# Reading the interface of a glutathione S-transferase minibinder

The target is a glutathione S-transferase family protein from Porticoccaceae, possibly a single domain of it. Its site is formed mostly by helices and combines phenylalanines and methionines with several charged side chains.

Target sequence: MLKLHGVAVSNYYSMVKLALLEKGIDFEEVRTPPSQEPEFLQMSPLGKIPCIETPNGFLSESVAIIEYLEDLDPEPPLYPLDAFESGKVRQLVQLLVLYVEMPVRRLLNHVFFGGDLADYTRQEVQEALDRSLPALQRAAKFSPYVTGGTFTAADIVCYYTGILVTMMTEKVYGTDRMLEVEGYSDWLAVMRQRPKVQEVDTCMHETMKTFFDNKS

Starting binder, 64 residues: MKTEAEKEFDRLLEKLREYFRTGDPEAFTDEDADRIIELAREVDPEDREEIAMHVFGIIRFMRR

Structure prediction before any mutation:
């Protein structure tokens, strides 16, 4: 049985969990925080989560894991069979990870853990989003899904990335910058009606409740 | 005997538990979230990062 290592509140963990559920692949969740301990580095080269454990070994990097799951069990598909359409999905995934998620994660330590946020970093992230959110608008269709009429890996990535951008930009800049992307709000509502999305969100909420119930 | 920080932390935990019991977003506000995260640095430093991650996860659900 596949083991999914990570923590429930992690953006990248949620992406892999949703992919597993949408494909109907059985898995065990193993609470594993990120770590630089040698034992964990042998499982995940950067010590980051998520990481999956299989009979053949370990695999990290959320997008690589999702692509592995597609190869392992191609139905239901997360990528179109047509090569060009599959390329369009991969293009959107890359745009979201590299030019939306990674820049906005520079705010993460300040927002989540109270770390310092330099003025130039604050400005650089704003400028990065000034370029990447219009690029997302140009590349996405939201009709009703990110790349068109079918649910793909691009929707999985966009759902969790968009939520992170909302949280970070509201806290740091006083406004939800995802609202600049036409079609996003309606698409977000479509995503929230998917049973497997609801399941990930409900399980995350229950994990949080349990964590705080156990505080004395 | 609990410190004032510990007492305030406990009060904020009870507000958070009230949110879980009722679903009422007014039970635990953004200001409460900022405060409990700050207090965790003193009151529960070993868990402070996990507390922060979970509190922000909850705020995310309340703002859907």
């Amino acid at each position: 049985m596949l083991k999914l290592h990570g923590v429930a509140v992690s953006n990248y963990y949620s992406m892999v969990k949703l992919a597993l559920l949408e494909k109907g692949i059985d898995f065990e969740e193993v609470r594993t925080p990120p770590s630089q301990e040698p034992e964990f580095l042998q499982m995940s080269p950067l010590g980051k989560i998520p990481c999956i454990e299989t009979p053949n070994g370990f695999l990290s990097e959320s997008v690589a894991i999702i692509e592995y799951l597609e190869d392992l069990d191609p139905e239901p598909p997360l990528y179109p069979l047509d090569a060009f359409e599959s390329g369009k999905v991969r293009q959107l995934v890359q745009l979201l990870v590299l030019y939306v998620e990674m820049p906005v994660r520079r705010l993460l330590n300040h927002v989540f853990f109270g770390g310092d946020l330099a003025d130039y970093t604050r400005q650089e992230v704003q400028e990065a989003l000034d370029r990447s959110l219009p690029a997302l608008q140009r590349a996405a269709k939201f009709s009703p899904y990110v790349t068109g009429g079918t649910f793909t890996a691009a929707d999985i990535v966009c759902y969790y990335t968009g939520i992170l951008v909302t949280m970070m930009t509201e806290k740091v800049y006083g406004t939800d910058r995802m609202l600049e992307v036409e079609g996003y709000s309606d698409w977000l509502a479509v995503m929230r009606q998917r049973p497997k999305v609801q399941e990930v969100d409900t399980c995350m909420h229950e994990t949080m409740k349990t964590f705080f119930d156990n505080k004395s | 005997m609990k410190t004032e920080a510990e007492k305030e932390f406990d009060r904020l935990l009870e507000k958070l538990r009230e949110y879980f019991r009722t679903g009422d977003p007014e039970a635990f506000t953004d200001e409460d979230a900022d405060r409990i995260i700050e207090l965790a640095r003193e009151v529960d430093p070993e868990d402070r990062e996990e507390i922060a991650m979970h509190v922000f996860g909850i705020i995310r659900f309340m703002r859907r």

The binder's helix 3 makes most of the contacts, lying against target Phe112, Phe113, Met208, Phe211 and Phe212, with helix 1 alongside. Each candidate is compared with the template, meaning the best design so far. All structures and outcomes here are a computer model's predictions, not laboratory measurements.

## Helix 3 and its neighbors

Binder Phe20 rests on target His205, Met208 and Lys209, Glu50 pairs with target Arg31, and Arg64 lies near target Arg192. What is your call on F20M, E50S and R64K: keep, cut, or indifferent?

Prediction: Cut; modelled binding worsens greatly. The binder can no longer be placed reliably. Losing an aromatic ring and a salt bridge together may be responsible.

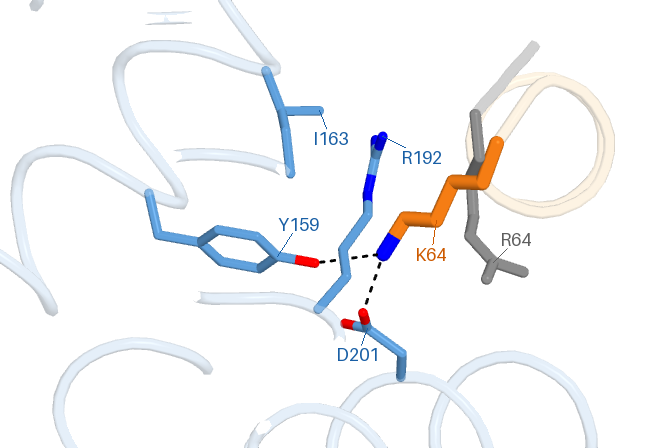
R64K, with the old side chain gray, the new one orange, and target Tyr159, Ile163, Arg192 and Asp201 blue. Each close-up shows one of several predicted models, with close polar atoms joined by dashes; the discussion ignores those that don't recur across predictions.

Binder Asp44 pairs with target Lys215, Val55 touches target Phe212, and Phe61 contacts target Asp201, Met204, His205 and Met208. Assume D44G, V55Q and F61V are introduced. Is binding predicted to drop?

Prediction: Yes, it is predicted to drop sharply, with no dependable docking. A polar group beside Phe212, a smaller residue at 61 and the missing charge could each contribute.

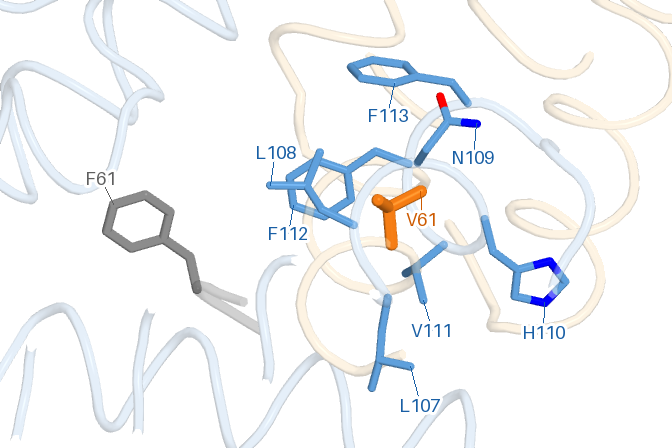
F61V overlaid on the template's pose, with target Leu107 through Phe113.

Binder His54 sits among target Val9, Met208, Phe211 and Phe212, while Gly57 grazes target Met208. What would you expect from H54Y and G57Y?

Prediction: Expect stronger binding; this candidate becomes the template. Tyr54 keeps the same neighbors. Tyr57 reaches target Val9, Phe112, Met167 and Met208 and hydrogen-bonds to the Val9 backbone, while binder Arg60 gains a salt bridge to target Glu170. Filling empty hydrophobic space probably helps, though neither tyrosine is tested alone.

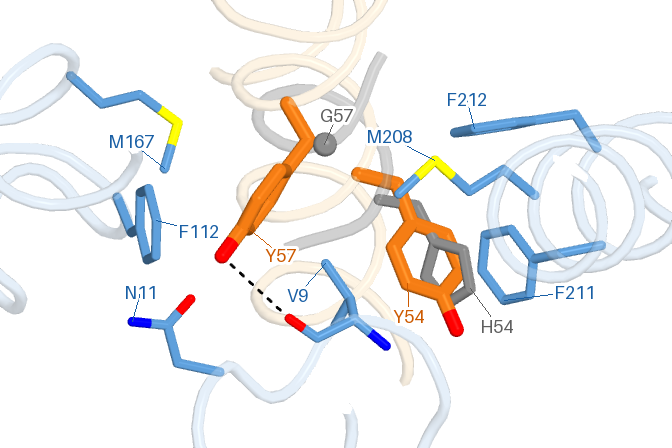
H54Y and G57Y among target Val9, Phe112, Met167, Met208, Phe211 and Phe212.

Binder Ile51 lies against target Phe211, Phe212 and Lys215, and Phe61 now touches target Ile163. Is the I51P, F61L candidate a weaker or stronger partner?

Prediction: Much weaker, the model suggests, and its position is uncertain. Proline lacks the backbone hydrogen-bond donor that a helix uses, so it may distort helix 3.

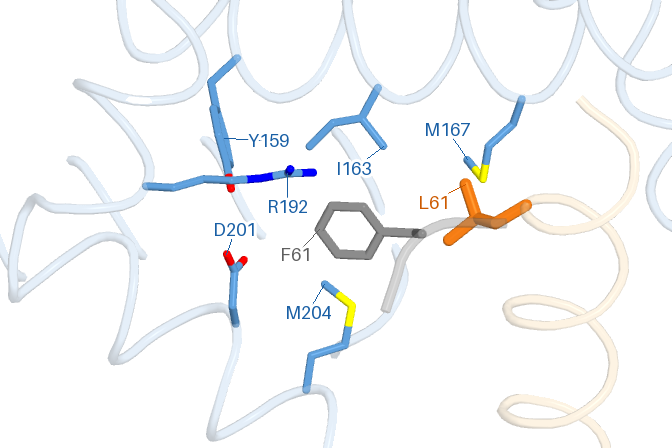
F61L overlaid on the template's pose, near target Tyr159, Ile163, Met167 and Met204.

Binder Tyr54 contacts target Val9, Met208, Phe211 and Phe212, and Arg60 meets target Met167 and Glu170. Keep, cut, or indifferent for Y54R with R60Y?

Prediction: Cut; computed binding is far worse. Arg54 retains those neighbors and hydrogen-bonds to the target Thr207 backbone, while Tyr60 touches Glu170 without a salt bridge. Placing a charge among nonpolar residues at 54 is a plausible cost, but Tyr60 may share the blame.

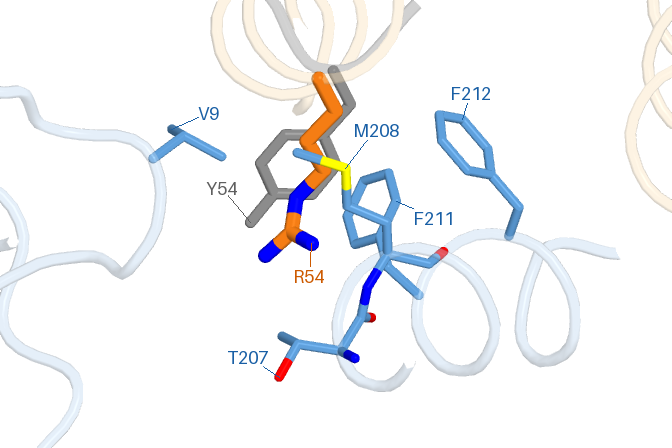
Y54R beside target Val9, Thr207, Met208, Phe211 and Phe212.

## Around target Arg31 and Phe113

Binder Arg48 has no stable contact, Glu50 pairs with target Arg31, and Val55 touches target Phe212. With R48L, E50S and V55L, is binding predicted to drop?

Prediction: Yes, it is predicted to drop. Leu48 reaches target Phe112 and Phe113, and Leu55 stays on Phe212, but Ser50 gives up the salt bridge. Binder Tyr57 also trades its hydrogen bond to target Val9 for one to Asp201. These shifts may outweigh the added packing.

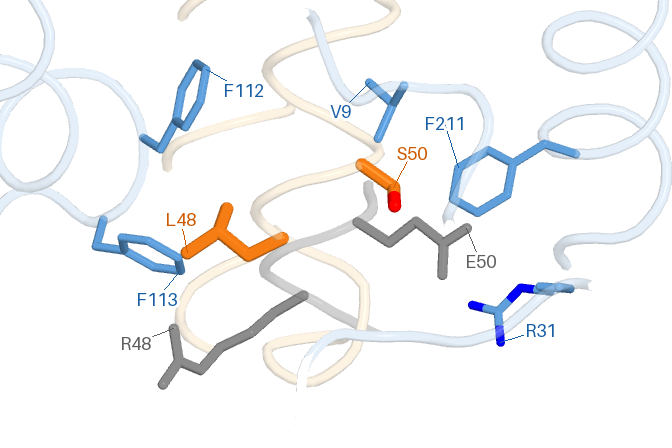
E50S and R48L with target Arg31, Phe112, Phe113 and Phe211.

Binder Asp47 and Glu50 both touch target Phe211 and pair with target Lys215 and Arg31, respectively. What would you expect from D47Y and E50A?

Prediction: Expect much weaker binding. No trustworthy arrangement emerges. Both acids are gone, which suggests that their salt bridges help position helix 3.

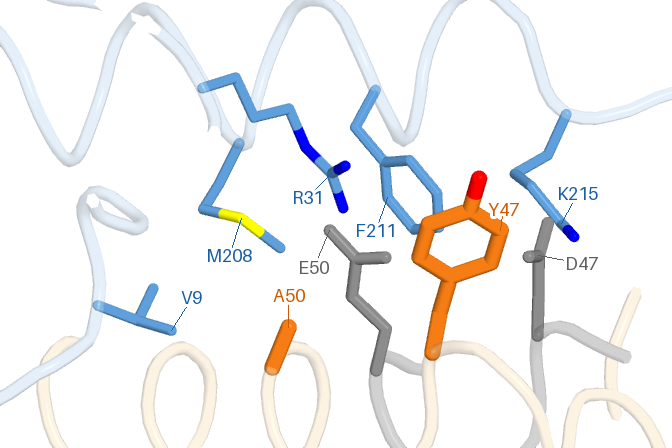
D47Y and E50A with target Arg31, Phe211 and Lys215.

Binder Asp34, in helix 2, brushes target Lys171, and Ala52, in helix 3, skims target Phe112 and Phe113. Is the D34E, A52G candidate weaker or stronger?

Prediction: Stronger, by the model's estimate, and both mutations enter the template. Neither new residue makes much contact. Elsewhere, binder Ile37 gains target Phe113, Glu50 gains target Val7, and Asp47 pairs with target Arg31. The binder may settle differently, but contacts at the mutated positions do not explain the gain.

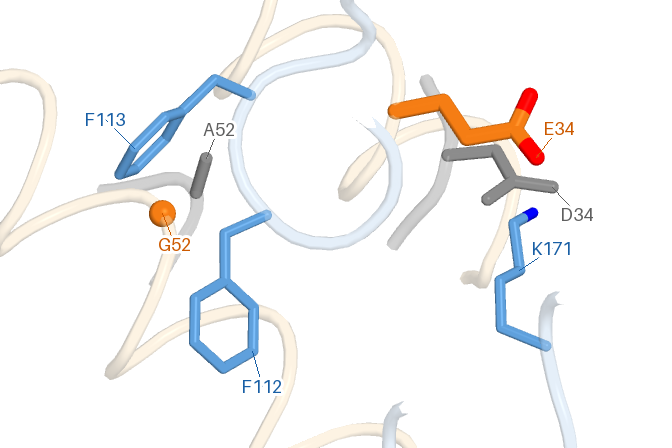
A52G and D34E near target Phe112, Phe113 and Lys171.

## Around target Met167 and Gly114

Binder Asp30, in helix 2, has no lasting contact, while Arg60 lies on target Met167 and pairs with Glu170. What is your call on D30E and R60Y?

Prediction: Cut; predicted binding falls steeply. Glu30 finds no partner, and Tyr60 keeps both neighbors but loses the salt bridge. Binder Asp47 and Glu50 also give up their newly gained contacts. Tyrosine may fit poorly in this template, though the cause is unclear.

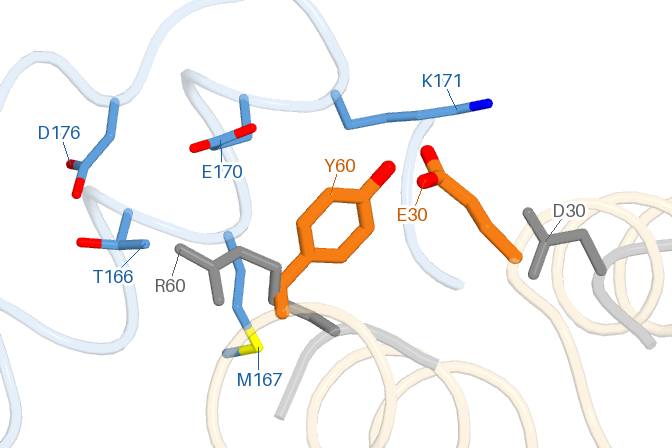
R60Y and D30E with target Thr166, Met167, Glu170 and Lys171.

Binder Glu49 rests on target Phe113, and Arg60 still pairs with target Glu170. Assume E49K and R60Q are introduced. Is binding predicted to drop?

Prediction: No, it is predicted to stay level, and the template is unchanged. Lys49 keeps Phe113, and Gln60 touches target Met167. The Glu170 salt bridge seems dispensable, so its loss alone is unlikely to explain the previous result.

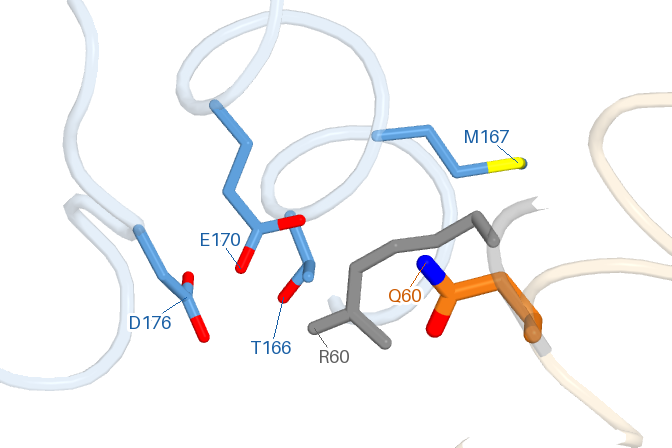
R60Q near target Thr166, Met167, Glu170 and Asp176.

Binder Arg41, in helix 2, hydrogen-bonds to the target Gly114 backbone, and Arg48 grazes target Phe113. What would you expect from R41Y and R48W?

Prediction: Expect far weaker binding. Trp48 leans on Phe113, but Tyr41 makes no consistent contact, and binder Tyr54 and Arg60 lose target Met204 and Met167, respectively. Two bulky rings at this edge may disturb the wider fit.

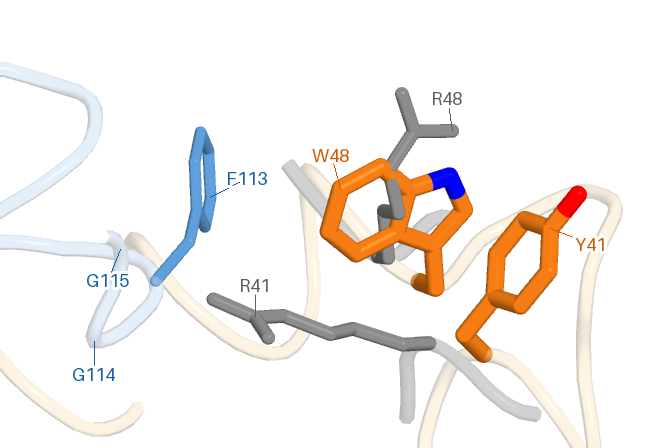
R48W and R41Y beside target Phe113, Gly114 and Gly115.

Binder Arg17, in helix 1, bonds to the backbone of target Phe212 and Lys215 and pairs with Asp213. Binder Arg41 bonds to target Gly114, and Phe56 contacts target Val111, Phe112, Met167 and Lys171. Do R17K, R41K and F56Q make a weaker or stronger partner?

Prediction: Stronger, as modelled; all three are carried forward. Lys17 makes only glancing contact, and Lys41 retains its bond. Gln56 stays against Val111 and Phe112 and adds a hydrogen bond to the Val111 backbone, while binder Tyr57 gains target Ile163 and Met167. An amide can satisfy a backbone group as phenylalanine cannot, which may contribute.

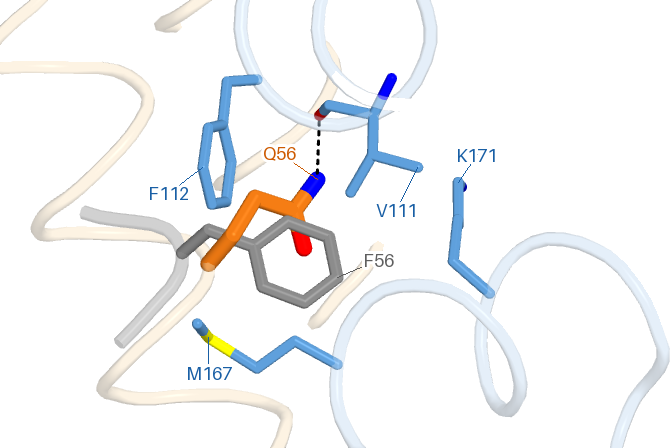
F56Q with target Val111, Phe112, Met167 and Lys171.

Binder Glu26, in a loop, has no regular partner, Arg48 skims target Phe113, and Arg60 now lies against target Met167 and the like-charged Lys171. Keep, cut, or indifferent for E26D, R48A and R60Y?

Prediction: Indifferent; computed binding is flat, so the template stands. Asp26 and Ala48 make no stable contact. Tyr60 meets target Ile163, Thr166 and Met167 and hydrogen-bonds to Arg192. Losses elsewhere, including binder Tyr57's bond to target His205, may offset this.

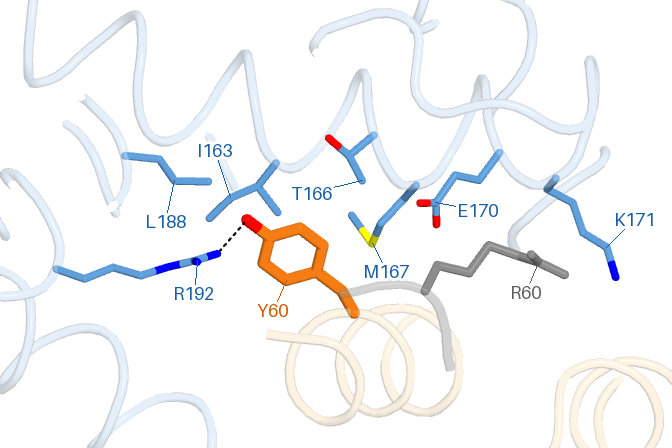
R60Y among target Ile163, Thr166, Met167 and Arg192.

Binder Ile58 touches target Met208, and Arg60 adjoins target Met167 and Lys171. With I58V and R60Y, is binding predicted to drop?

Prediction: No, it is predicted to hold, and neither mutation is adopted. Val58 still reaches Met208, and Tyr60 contacts target Met167, Glu170 and Lys171. Tyrosine's effect at 60 seems to depend on the surrounding design.

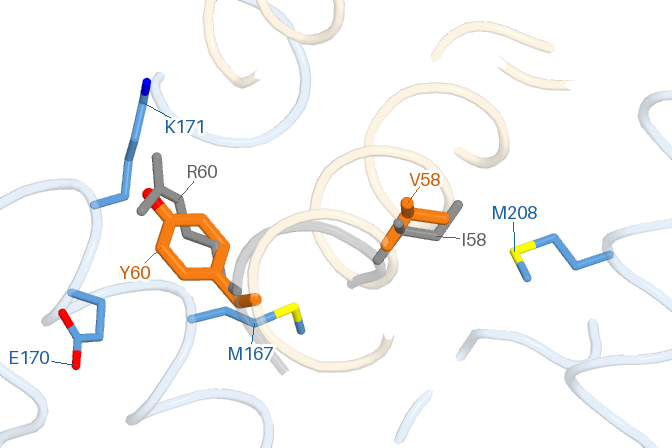
R60Y and I58V with target Met167, Glu170, Lys171 and Met208.

## The target's last helix and the Phe113 edge

Binder Asp47 pairs with target Lys215, Gln56 bonds to target Val111, and Met62 rests on target His205 and Met208. What would you expect from D47S, Q56F and M62R?

Prediction: Expect a large loss of binding. Ser47 offers a hydrogen bond in place of the salt bridge, Phe56 packs without the backbone bond, and Arg62 loses touch with the target. All three losses could matter.

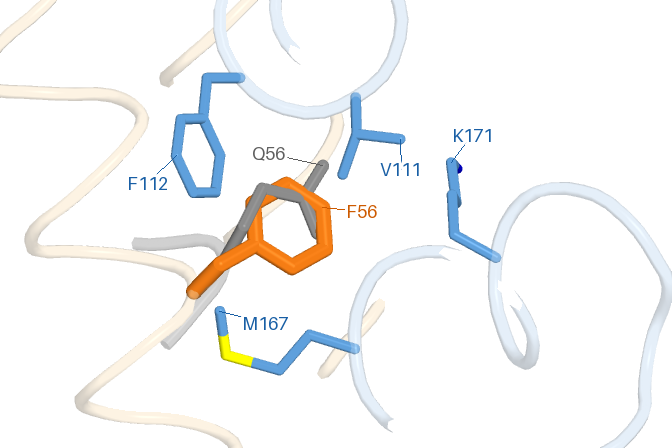
Q56F beside target Val111, Phe112, Met167 and Lys171.

Binder Phe20 covers target Met208, Lys209 and Phe212, while Arg48 brushes target Phe113. Is the F20L, R48A candidate a weaker or stronger partner?

Prediction: Apparently neither in the model, so the template stays. Leu20 keeps the same neighbors, and Ala48 touches Phe113. Position 20 may not need an aromatic ring.

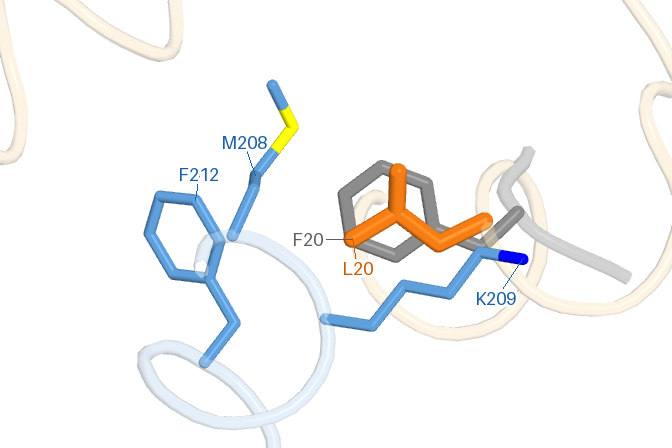
F20L against target Met208, Lys209 and Phe212.

Binder Leu16 sits on target Phe212, and Lys17 grazes that region. Binder Tyr57 contacts target Ile163, Met167 and Met204 and hydrogen-bonds to His205. What is your call on L16W, K17N and Y57S?

Prediction: Cut; predicted binding worsens severely, with no convincing placement. Serine probably leaves a gap where tyrosine sat, and tryptophan may crowd Phe212.

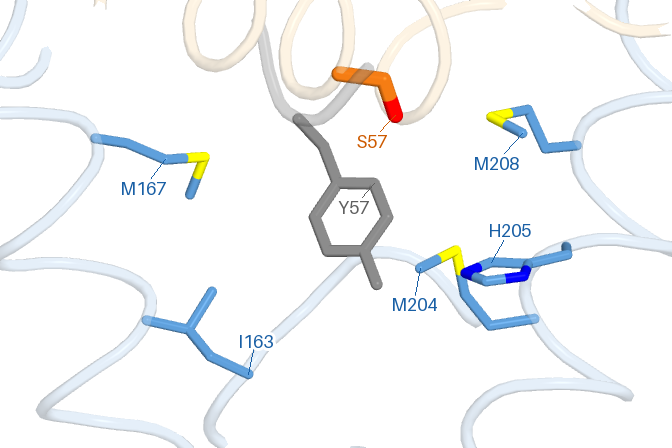
Y57S overlaid on the template's pose, with target Ile163, Met167, Met204, His205 and Met208.

Binder Lys41 bonds to the target Gly114 backbone, and Glu49 lies on target Phe113. Assume K41L and E49F are introduced. Is binding predicted to drop?

Prediction: No, it is predicted to stay about the same, and the template is retained. Leu41 loses the contact, while Phe49 remains on Phe113. Either the hydrogen bond matters little or the new ring compensates.

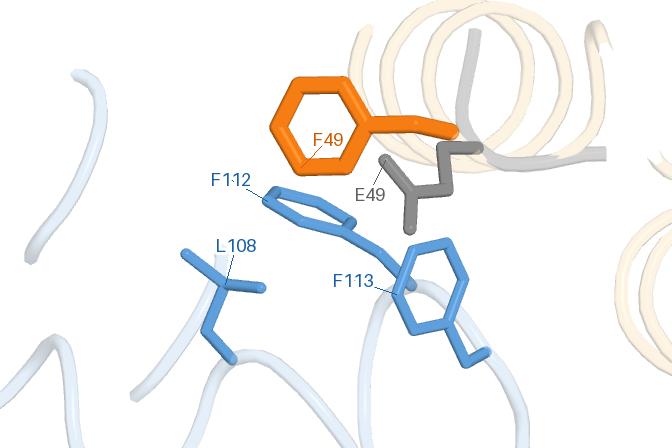
E49F near target Leu108, Phe112 and Phe113.

## The whole interface

The best design carries R17K, D34E, R41K, A52G, H54Y, F56Q and G57Y. It is predicted to bind far better than the starting binder, and its interface is modelled with confidence.

Final sequence: MKTEAEKEFDRLLEKLKEYFRTGDPEAFTDEDAERIIELAKEVDPEDREEIGMYVQYIIRFMRR

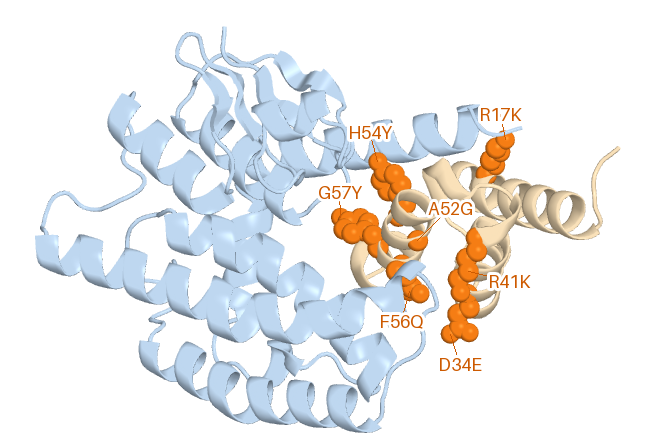
The final complex, with the target pale blue, the binder pale orange and the mutated side chains as orange spheres.

The predictions favor a broad hydrophobic face on binder helix 3. Tyr54 lies among target Val9, Met208, Phe211 and Phe212, while Tyr57 spans target Ile163, Met167, Met204 and His205. Binder Ile51, Met53, Ile58, Phe61 and Met62 extend this face, supported by Leu13, Leu16, Phe20 and Ile37. Valine at 58 and leucine at 20 appear acceptable.

Around that core, they favor acids at binder 47 and 50, facing target Lys215 and Arg31, and glutamine at 56, facing the target Val111 backbone. Binder 49 accepts varied side chains, 48 tolerates alanine, and 60 depends on context.

Because every candidate combines mutations, individual roles remain inferences. With that caution, the predictions argue against proline within helix 3, arginine at 54 or 62, a small residue at 57, bulky rings at both 41 and 48, and removal of the acids at 47 and 50.